The target, cold shock-like protein CspD, has the sequence: MDIGIVKWFNNVKGFGFITSDVCEGDIFAHFSEIQAEGYRSLKVGQKVQFELVQGERGASASNITPISEKTL

The starting binder, an antibody Fv, has the sequence: VH: QVQLVQSGAEVKKPGASVKVSCKASGYISELDVIHWVRQAPGQGLEWMGRILLINGNAKYAPRLQDRVTMTRDTSTSTVYMELSSLRSEDTAVYYCARVDIIRGTWFNVWGQGTTVTVSS VL: DVVMTQSPLSLPVTLGQPASISCKSSQSLADFFGNNFLNWFQQRPGQSPRRLIYKASNRASGVPDRFSGSGSGTDFTLKISRVEAEDVGVYYCMQTLYGPLTFGQGTRLEIK

The predicted pose of the binder on its target:
């Protein structure tokens, strides 16, 4: 499990990017990977936990879970 | 500006442990990351691992993970790297370096280095 | 682990002449956007490493414009347009896209 910060997220298109210490490159985040009940979106600056997945097109995040400040 | 100041040189015998400190001065973000890199005499740079300051989570190079531990003290803005079961090949200069994931700046600040000598 | 291979390992250069250092990676260092996460460091004798280039071609703050980086994918180059005496030292490439982070072996630049 890795920790990251939402760099940006487009709620209409359902994707965005996370920045993290696991690699210098931006990490792709798709709404289908967000582990939340109801509306699946992320906000700029939001802290998340995720699993890094390296693919042919670059790094992506799976099992994305928003984090409160107290769980960090 | 941020500076990283490391503890002084150490001389150790094989089988002992060493704990090197890296103190950050200046403004520090909670999301700063401290990396450790070492350099044996006449050799290149070897990445050892990193620690995330906000929660103390660390990741280590696989070759070292059985012997290295990284910890932090948030009250003093200090990071520690401890290497156990020392061998002569652990003789090196040990550097800490900063990553700021918010600004996306990687390895722009380095400590001055700490020489660790392991000798019989 | 991503293997980083530098050439040459030793580079004697005449003052005022250009220098070129090659770095090859065992995997592509490009991301979705085509950014290449290849860094160049300079280590002067007795000093800590200093970052020269990030993302293959961007000069770090305070780095003279005689230093330039280029390349993409698996092949990268550091160039010094006119070598000065202060450029003596060892130059390392480093990738920051895959864990564990890895360095090239280093290239020792010397004035002949």
């Amino acid at each position: 499990m890795d920790i990251g910060i939402v760099k940006w997220f487009n709620n209409v298109k359902g994707f965005g990017f996370i920045t993290s210490d696991v690699c210098e490159g931006d990490i792709f985040a798709h709404f289908s990977e967000i582990q939340a009940e109801g509306y699946r979106s992320l906000k700029v600056g939001q802290k998340v936990q995720f699993e890094l997945v390296q693919g042919e097109r670059g790094a992506s995040a799976s099992n994305i879970t928003p984090i409160s400040e107290k769980t960090l | 500006q941020v500076q990283l100041v490391q503890s002084g040189a150490e001389v150790k015998k094989p089988g002992a442990s060493v704990k090197v400190s890296c103190k950050a001065s200046g403004y520090i973000s909670e999301l700063d990351v401290i990396h450790w890199v070492r350099q044996a005499p006449g050799q290149g740079l070897e990445w050892m691992g990193r620690i995330l300051l906000i929660n103390g989570n660390a990741k280590y190079a696989p070759r070292l993970q059985d012997r290295v531990t990284m910890t932090r003290d948030t009250s003093t803005s200090t990071v520690y790297m401890e290497l156990s079961s020392l061998r002569s090949e652990d003789t090196a200069v040990y550097y800490c370096a900063r990553v700021d994931i918010i600004r996306g700046t990687w390895f722009n600040v380095w400590g001055q280095g700490t020489t660790v000598t392991v000798s019989s | 682990d991503v293997v980083m291979t530098q050439s040459p390992l030793s580079l004697p250069v005449t003052l005022g002449q250009p220098a070129s250092i090659s770095c090859k990676s065992s995997q592509s260092l490009a991301d979705f956007f085509g950014n290449n996460f290849l860094n160049w460091f300079q280590q002067r004798p007795g000093q800590s490493p200093r970052r020269l280039i990030y993302k293959a071609s961007n000069r770090a703050s305070g780095v003279p414009d005689r230093f330039s980086g280029s390349g993409s994918g698996t092949d990268f180059t550091l160039k010094i347009s006119r070598v000065e005496a202060e450029d003596v030292g060892v130059y390392y490439c480093m990738q920051t896209l895959y864990g564990p982070l890895t360095f090239g072996q280093g290239t020792r630049l010397e004035i002949k």

The site on CspD includes the N-terminal residues Met1, Asp2, Ile3 and Ile5, an acidic loop from Ser20 to Asp26, and a loop from Gly55 to Gly58. Phe17, Thr19, Phe28, Lys47, Leu52, Gln54 and Ala59 contribute from the strands. All structures and binding effects are computed rather than measured, and may be mistaken.

Binder residues are labelled HC (heavy chain) or LC (light chain) and numbered sequentially along each chain; unlabelled residues belong to CspD. Each trial modifies the best design so far, called the parent. The starting Fv cannot be placed reliably on the target.

## Trial 1: CDR-L1

Per the model, LC Phe37Leu probably does not alter affinity for CspD. The change exchanges an aromatic ring for a smaller side chain that is still hydrophobic. Neither design adopts a dependable pose, so their contacts cannot be compared. The starting design remains the parent.

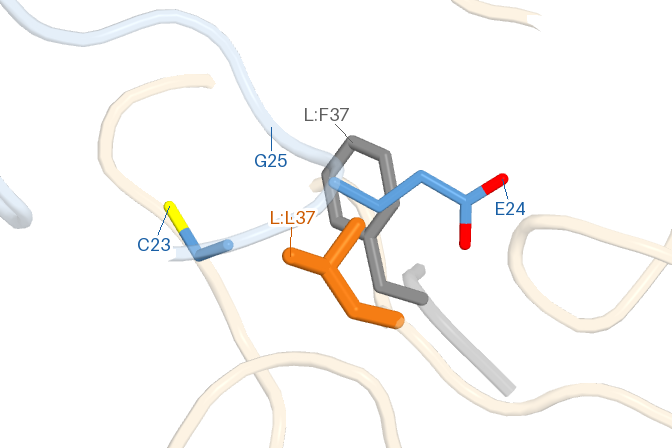
LC Phe37Leu near Cys23, Glu24 and Gly25, with the old side chain in gray, the new one in orange and target residues in blue. These views use one predicted model apiece and draw its polar contacts as dashes; the discussion ignores those that don't recur across predictions.

## Trial 2: CDR-H1 and CDR-L1

For HC Val33Ile + LC Phe33Tyr, the predicted binding verdict is unfavorable. Both side chains grow, by a carbon and a hydroxyl respectively. The placement of the Fv is still uncertain, leaving no contacts to explain the decline, and the pair is dropped.

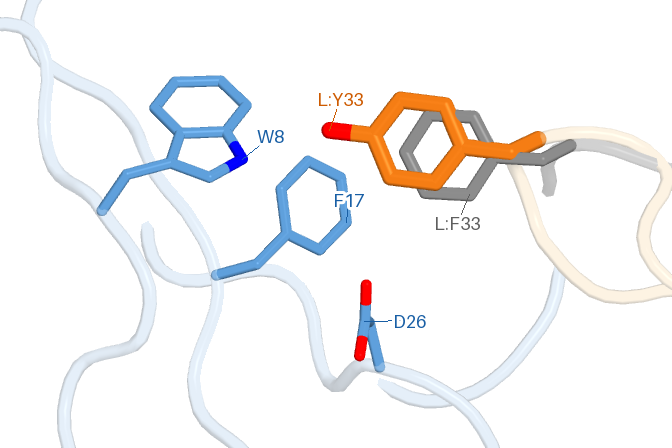
LC Phe33Tyr with target Trp8, Phe17 and Asp26.

## Trial 3: CDR-H1

With HC Val33Ser, computed binding is far higher. The complex now has a defined pose, in which the serine rests against Asp21 and hydrogen bonds to it. A small hydroxyl-bearing side chain plausibly suits this carboxylate, whose hydrogen-bonding needs a valine side chain cannot meet. This variant becomes the parent.

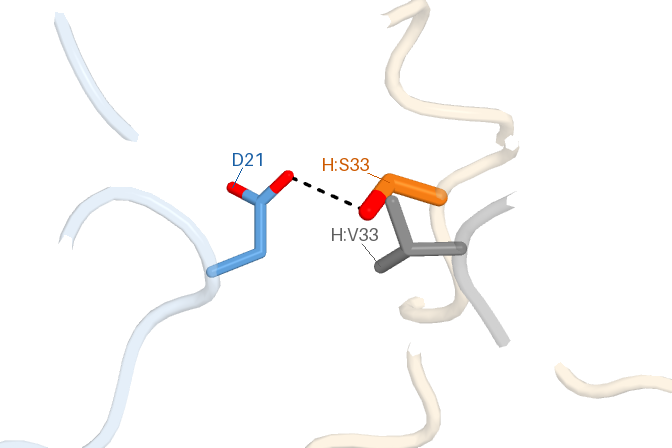
HC Val33Ser with target Asp21.

## Trial 4: CDR-H3 and CDR-L1

The HC Gly104Tyr + LC Phe33Leu variant, set against the parent, is predicted to be a roughly equivalent binder. HC Gly104 only grazes Glu24, whereas the tyrosine lies against Thr19. LC Leu33 meets Phe17 and Asp26, as the phenylalanine does. The changes may each be neutral or may cancel, and neither is kept.

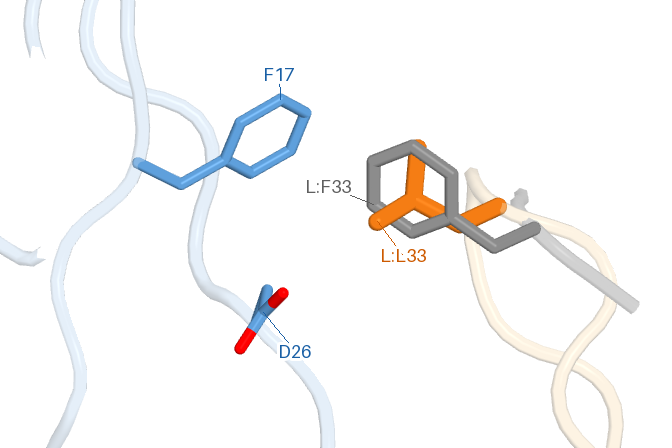
LC Phe33Leu with target Phe17 and Asp26.

## Trial 5: CDR-H3 and CDR-L3

HC Gly104Ile + LC Tyr98Leu sends modelled binding sharply down relative to the parent. The isoleucine trades a glancing contact with Glu24 for packing against Thr19. LC Tyr98 lies against Gln54, which the leucine scarcely reaches. Losing the aromatic ring may be costly, as may putting a branched residue in place of a flexible glycine, but the trial cannot separate these effects. Both changes are discarded.

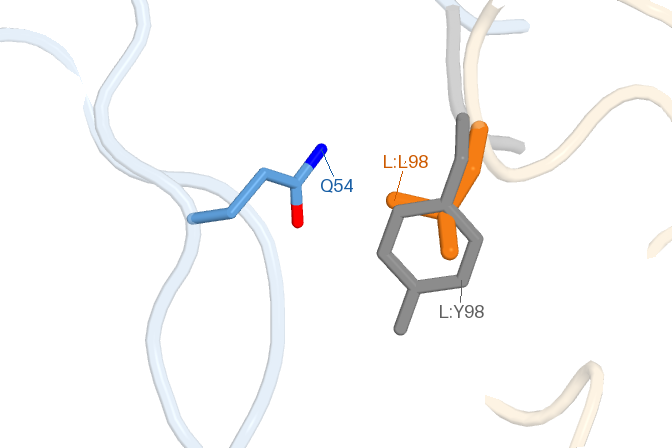
LC Tyr98Leu with target Gln54.

## Trial 6: CDR-H2

The HC Leu52Arg variant is expected to bind far worse. The leucine sits against Ile3, while the arginine leaves it to form salt bridges with Asp2 and Asp21. HC Lys59 loses its own bridge to Asp2, although the backbones of HC Ile101 and LC Phe32 gain hydrogen bonds to Thr19 and Arg57, respectively. The new polar contacts apparently do not repay the lost hydrophobic packing and the displaced charge pair. The parent stands.

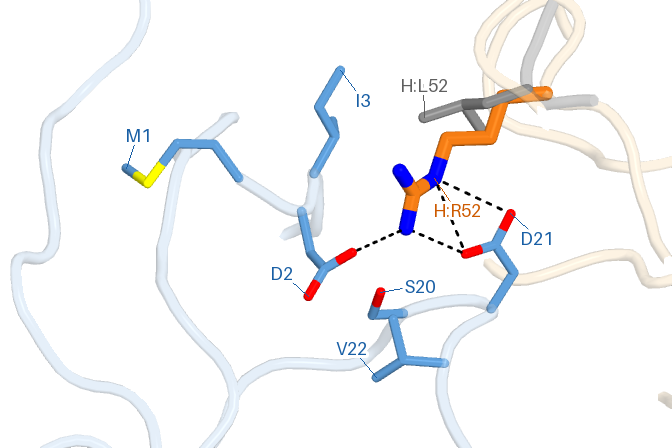
HC Leu52Arg among target residues including Asp2, Ile3 and Asp21.

## Trial 7: CDR-L1

According to the model, LC Phe37Arg probably lowers affinity. Both side chains lie along Glu24 and Gly25, and the arginine forms no salt bridge despite its acidic surroundings. It may therefore pay for shedding water from a charged group without gaining a partner. LC Phe37 is retained.

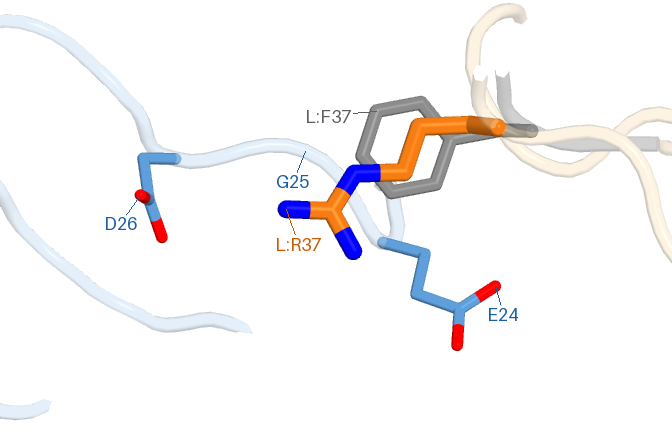
LC Phe37Arg with target Glu24, Gly25 and Asp26.

## Trial 8: CDR-H2

The computed verdict on HC Lys59Arg is unfavorable. Either residue forms a salt bridge with Asp2, but only the lysine also leans on Val22. HC Arg50 gains a bridge to Asp2 without rescuing the variant, which suggests that the fit of the lysine matters along with its charge. The change is not kept.

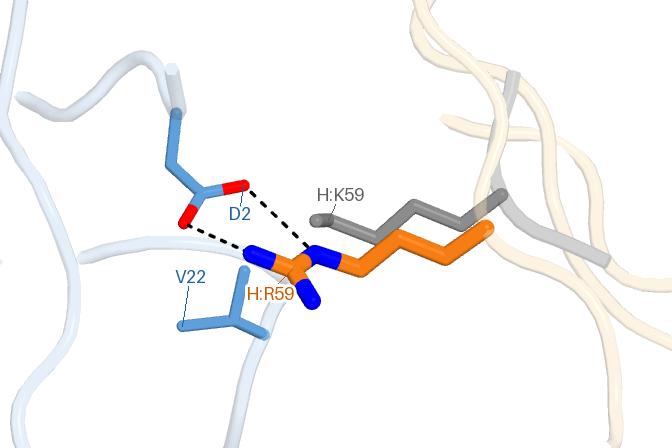
HC Lys59Arg with target Asp2 and Val22.

## Trial 9: CDR-L3

For LC Thr96Asn, predicted binding is much lower. Like the threonine, the asparagine packs against Glu24 and hydrogen bonds to it through both backbone and side chain. The contacts therefore do not explain this large loss. LC Thr96 stays.

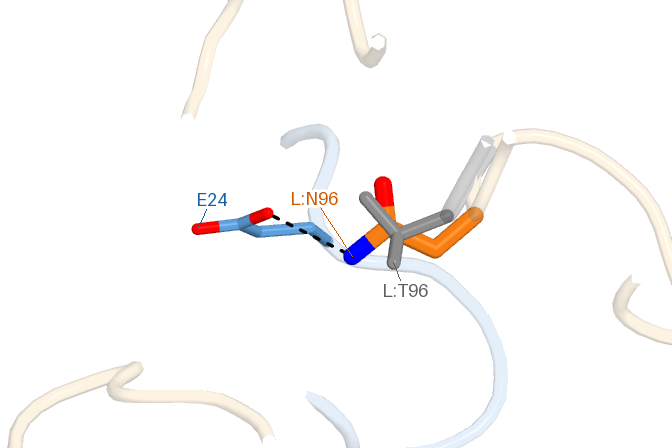
LC Thr96Asn with target Glu24.

## Trial 10: CDR-H2

Compared with the parent, the HC Leu52Phe variant is modelled as a much weaker binder. The ring keeps the contact with Ile3 and also presses against Asp21, while packing against Lys47 passes from HC Leu31 to HC Ile54. Arginine and phenylalanine both reach Asp21 and both fare poorly, so a side chain larger than leucine may crowd that aspartate. The change is dropped.

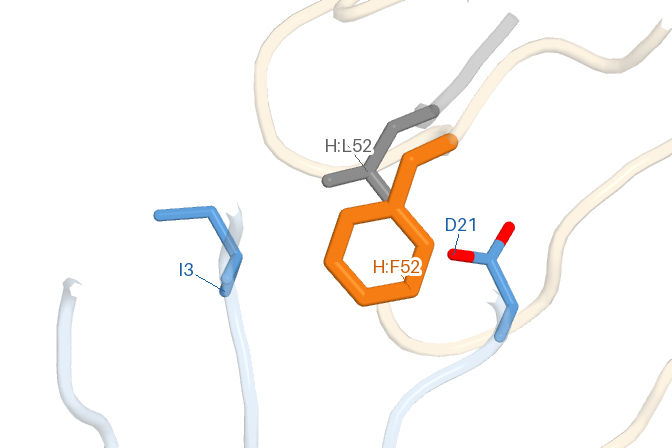
HC Leu52Phe with target Ile3 and Asp21.

## Trial 11: CDR-L3

LC Leu101Phe moves predicted binding up from the parent. The leucine has no persistent contact with CspD, whereas the phenylalanine reaches Val22 and Cys23. Covering this nonpolar part of the acidic loop seems to outweigh the loss of packing between LC Thr96 and Glu24. The change is carried forward alongside HC Val33Ser.

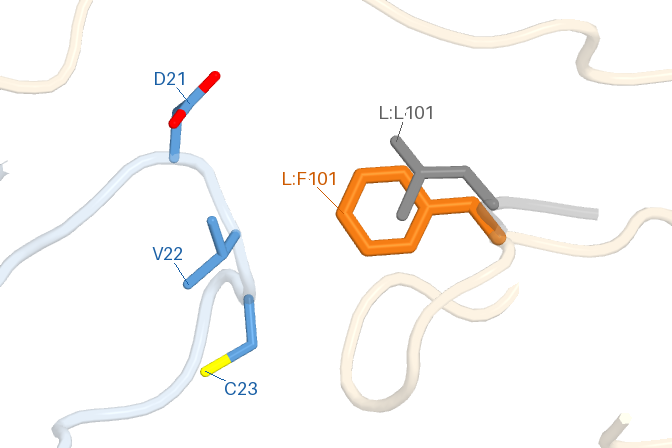
LC Leu101Phe with target Asp21, Val22 and Cys23.

## Trial 12: CDR-H2 and CDR-H3

The HC Lys59Phe + HC Ile102Phe variant is predicted to bind worse. HC Phe59 gives up the Asp2 salt bridge and the Val22 contact and finds no lasting partner. HC Phe102 settles against Ile5 and Leu72, where the isoleucine only brushes Ile5.

Elsewhere, HC His35 gains a hydrogen bond to Asp21, HC Arg50 bridges to Asp2 and LC Thr96 regains its Glu24 packing, but HC Ile101 stops packing against Thr19. A cost from removing the lysine would agree with trial 8, although neither change is isolated here. The parent is unchanged.

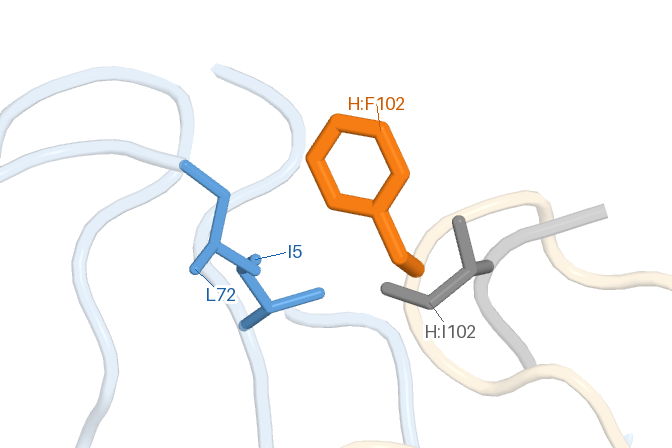
HC Ile102Phe with target Ile5 and Leu72.

## Trial 13: CDR-L1 and CDR-L3

Per the model, LC Phe33Ser + LC Gly99Leu probably boosts affinity. The serine exchanges ring packing against Phe17 for a hydrogen bond to Asp26. Where the glycine makes no stable contact, LC Leu99 covers target Val22 and Leu52, and its backbone hydrogen bonds to Gln54.

Nearby, LC Asp31 gains packing against Gly25 and a hydrogen bond to the Asp26 backbone, and LC Tyr98 bonds to the Gly55 backbone. LC Leu97 loses its backbone bond to Gln54, and LC Phe101 leaves Cys23. The gain could come from the hydrophobic packing, the polar contacts or both, and the two changes enter the parent together.

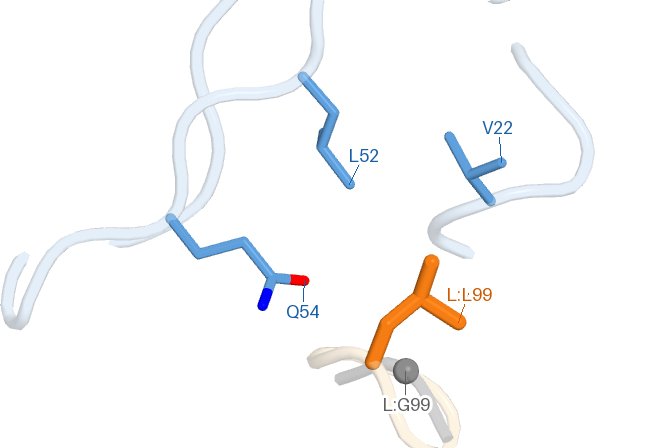
LC Gly99Leu with target Val22, Leu52 and Gln54.

## Trial 14: CDR-H2

For HC Ile54Leu, the modelled binding verdict is neutral. The leucine makes fuller contact with Ile3, which the isoleucine only skims, while HC Arg50 ceases to pack against Asp21. These shifts may offset each other, and the parent keeps its isoleucine.

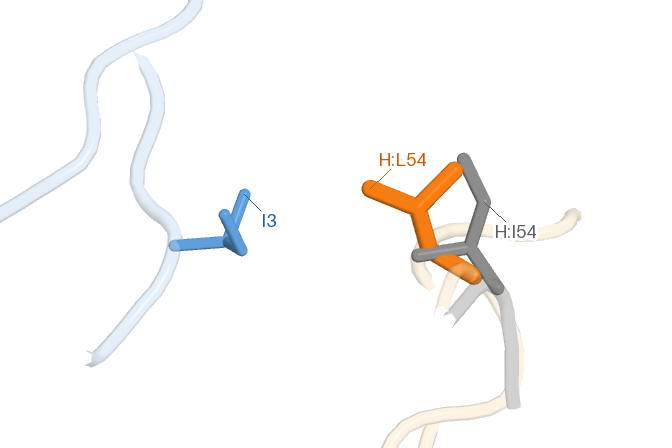
HC Ile54Leu with target Ile3.

## Trial 15: CDR-H2 and CDR-L3

With HC Arg50Tyr + LC Leu99Phe, computed binding is lower. The tyrosine still touches Asp21 but cannot reproduce the arginine's salt bridges with Asp2 and Asp21. LC Phe99 keeps the Val22 contact and the backbone bond to Gln54 but misses target Leu52.

Among the surrounding shifts, HC His35 and LC Leu97 gain hydrogen bonds to Asp21 and Gln54, while LC Ser33 and LC Tyr98 lose theirs to Asp26 and Gly55. Lost charge pairing and a poorer hydrophobic fit are both plausible causes, and neither change is kept.

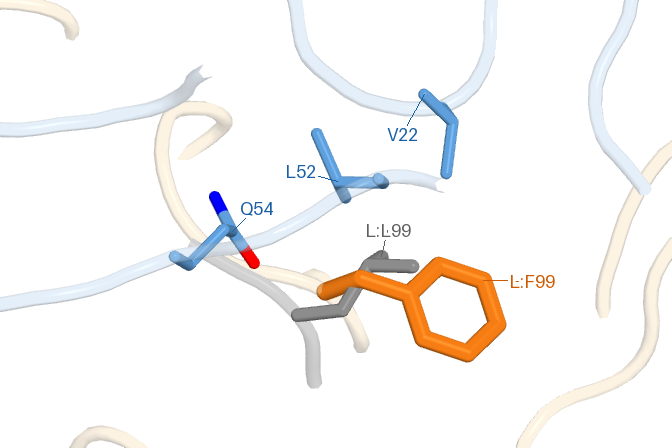
LC Leu99Phe with target Val22, Leu52 and Gln54.

## Trial 16: CDR-H1 and CDR-L3

Set against the parent, HC Ser33Tyr + LC Leu99His is expected to be a far weaker binder. The tyrosine preserves the hydrogen bond and packing with Asp21, but with much more bulk. The histidine touches Val22 and bonds to its backbone, giving up target Leu52 and Gln54.

Packing is also lost between HC Leu52 and Ile3, HC Lys59 and Val22, and LC Asp31 and Gly25, although LC Phe101 regains Cys23. This suggests a wider disturbance that cannot be assigned to either change alone. Both are discarded.

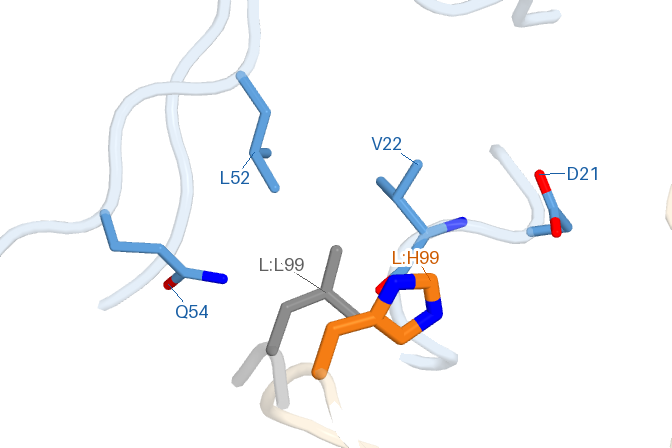
LC Leu99His with target Asp21, Val22, Leu52 and Gln54.

## Trial 17: CDR-L3

LC Leu99Asp brings predicted binding down from the parent. The backbone bond to Gln54 survives, but packing against target Val22 and Leu52 disappears. LC Tyr98 also loses its Gln54 contact and its bonds to Gly55 and Gly58, while LC Leu97 and LC Phe101 recover their contacts with Gln54 and Cys23. A carboxylate is likely a poor match for the hydrophobic patch that the leucine covers. LC Leu99 stays.

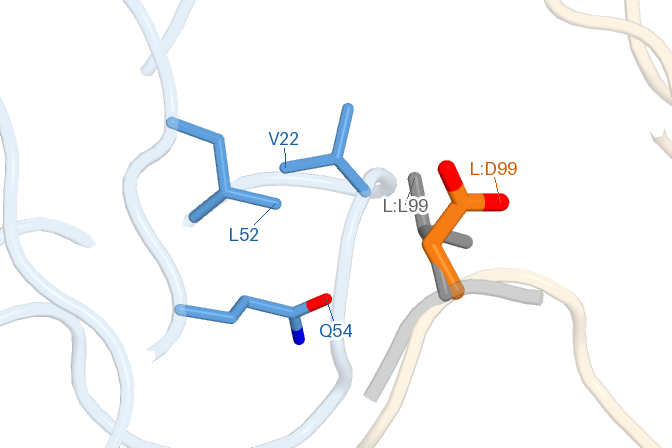
LC Leu99Asp with target Val22, Leu52 and Gln54.

## Trial 18: CDR-H1

The HC Glu30Tyr variant is computed to bind about as well as the parent. The glutamate forms a salt bridge with Lys47, whereas the tyrosine makes no sustained contact. The bridge thus appears to contribute little, perhaps because water competes for both charges. The change is not adopted.

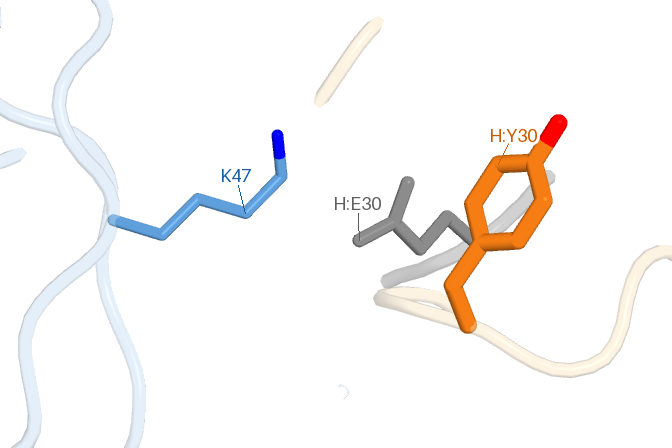
HC Glu30Tyr with target Lys47.

## The final design and its interface

The best design is that of trial 13, which carries HC Val33Ser + LC Phe33Ser + LC Gly99Leu + LC Leu101Phe. It is predicted to bind far better than the start, and its interface is modelled with confidence.

Its sequence is: VH: QVQLVQSGAEVKKPGASVKVSCKASGYISELDSIHWVRQAPGQGLEWMGRILLINGNAKYAPRLQDRVTMTRDTSTSTVYMELSSLRSEDTAVYYCARVDIIRGTWFNVWGQGTTVTVSS VL: DVVMTQSPLSLPVTLGQPASISCKSSQSLADFSGNNFLNWFQQRPGQSPRRLIYKASNRASGVPDRFSGSGSGTDFTLKISRVEAEDVGVYYCMQTLYLPFTFGQGTRLEIK

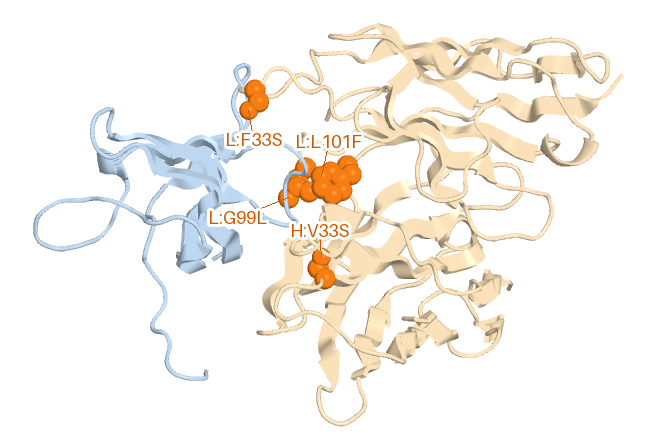
The whole final complex, with CspD in pale blue, the binder in pale orange and the side chains that differ from the start as orange spheres.

The predictions favor a binder that meets the acidic residues of CspD with well-fitted polar partners. A small hydrogen-bonding residue at HC position 33, facing Asp21, gives the largest gain. HC Arg50 supplies positive charge to Asp2 and Asp21, and HC Lys59, preferred over arginine, pairs with Asp2 while touching Val22. Glu24 is met by LC Arg51 and by LC Thr96, for which asparagine is a poor substitute. LC Ser33 bonds to Asp26, though its separate value is untested.

The nonpolar surfaces favor hydrophobic side chains of suitable size: leucine at HC position 52 against Ile3, phenylalanine at LC position 101 against Val22, and leucine at LC position 99 across target Val22 and Leu52. Aromatic residues surround these, with HC Trp106 and LC Phe37 along the acidic loop, LC Tyr98 against Gln54 and Gly58, and LC Phe32 against Phe17 and Phe28.

The predictions disfavor extra bulk at HC position 52 and charged replacements for the hydrophobic residues at HC position 52 and LC positions 37 and 99. Salt bridges alone are a poor guide, since the one to Lys47 appears dispensable and those made by HC Arg52 accompany a large predicted loss. Even at this acidic site, positive charge is favored only where it preserves the packing around it.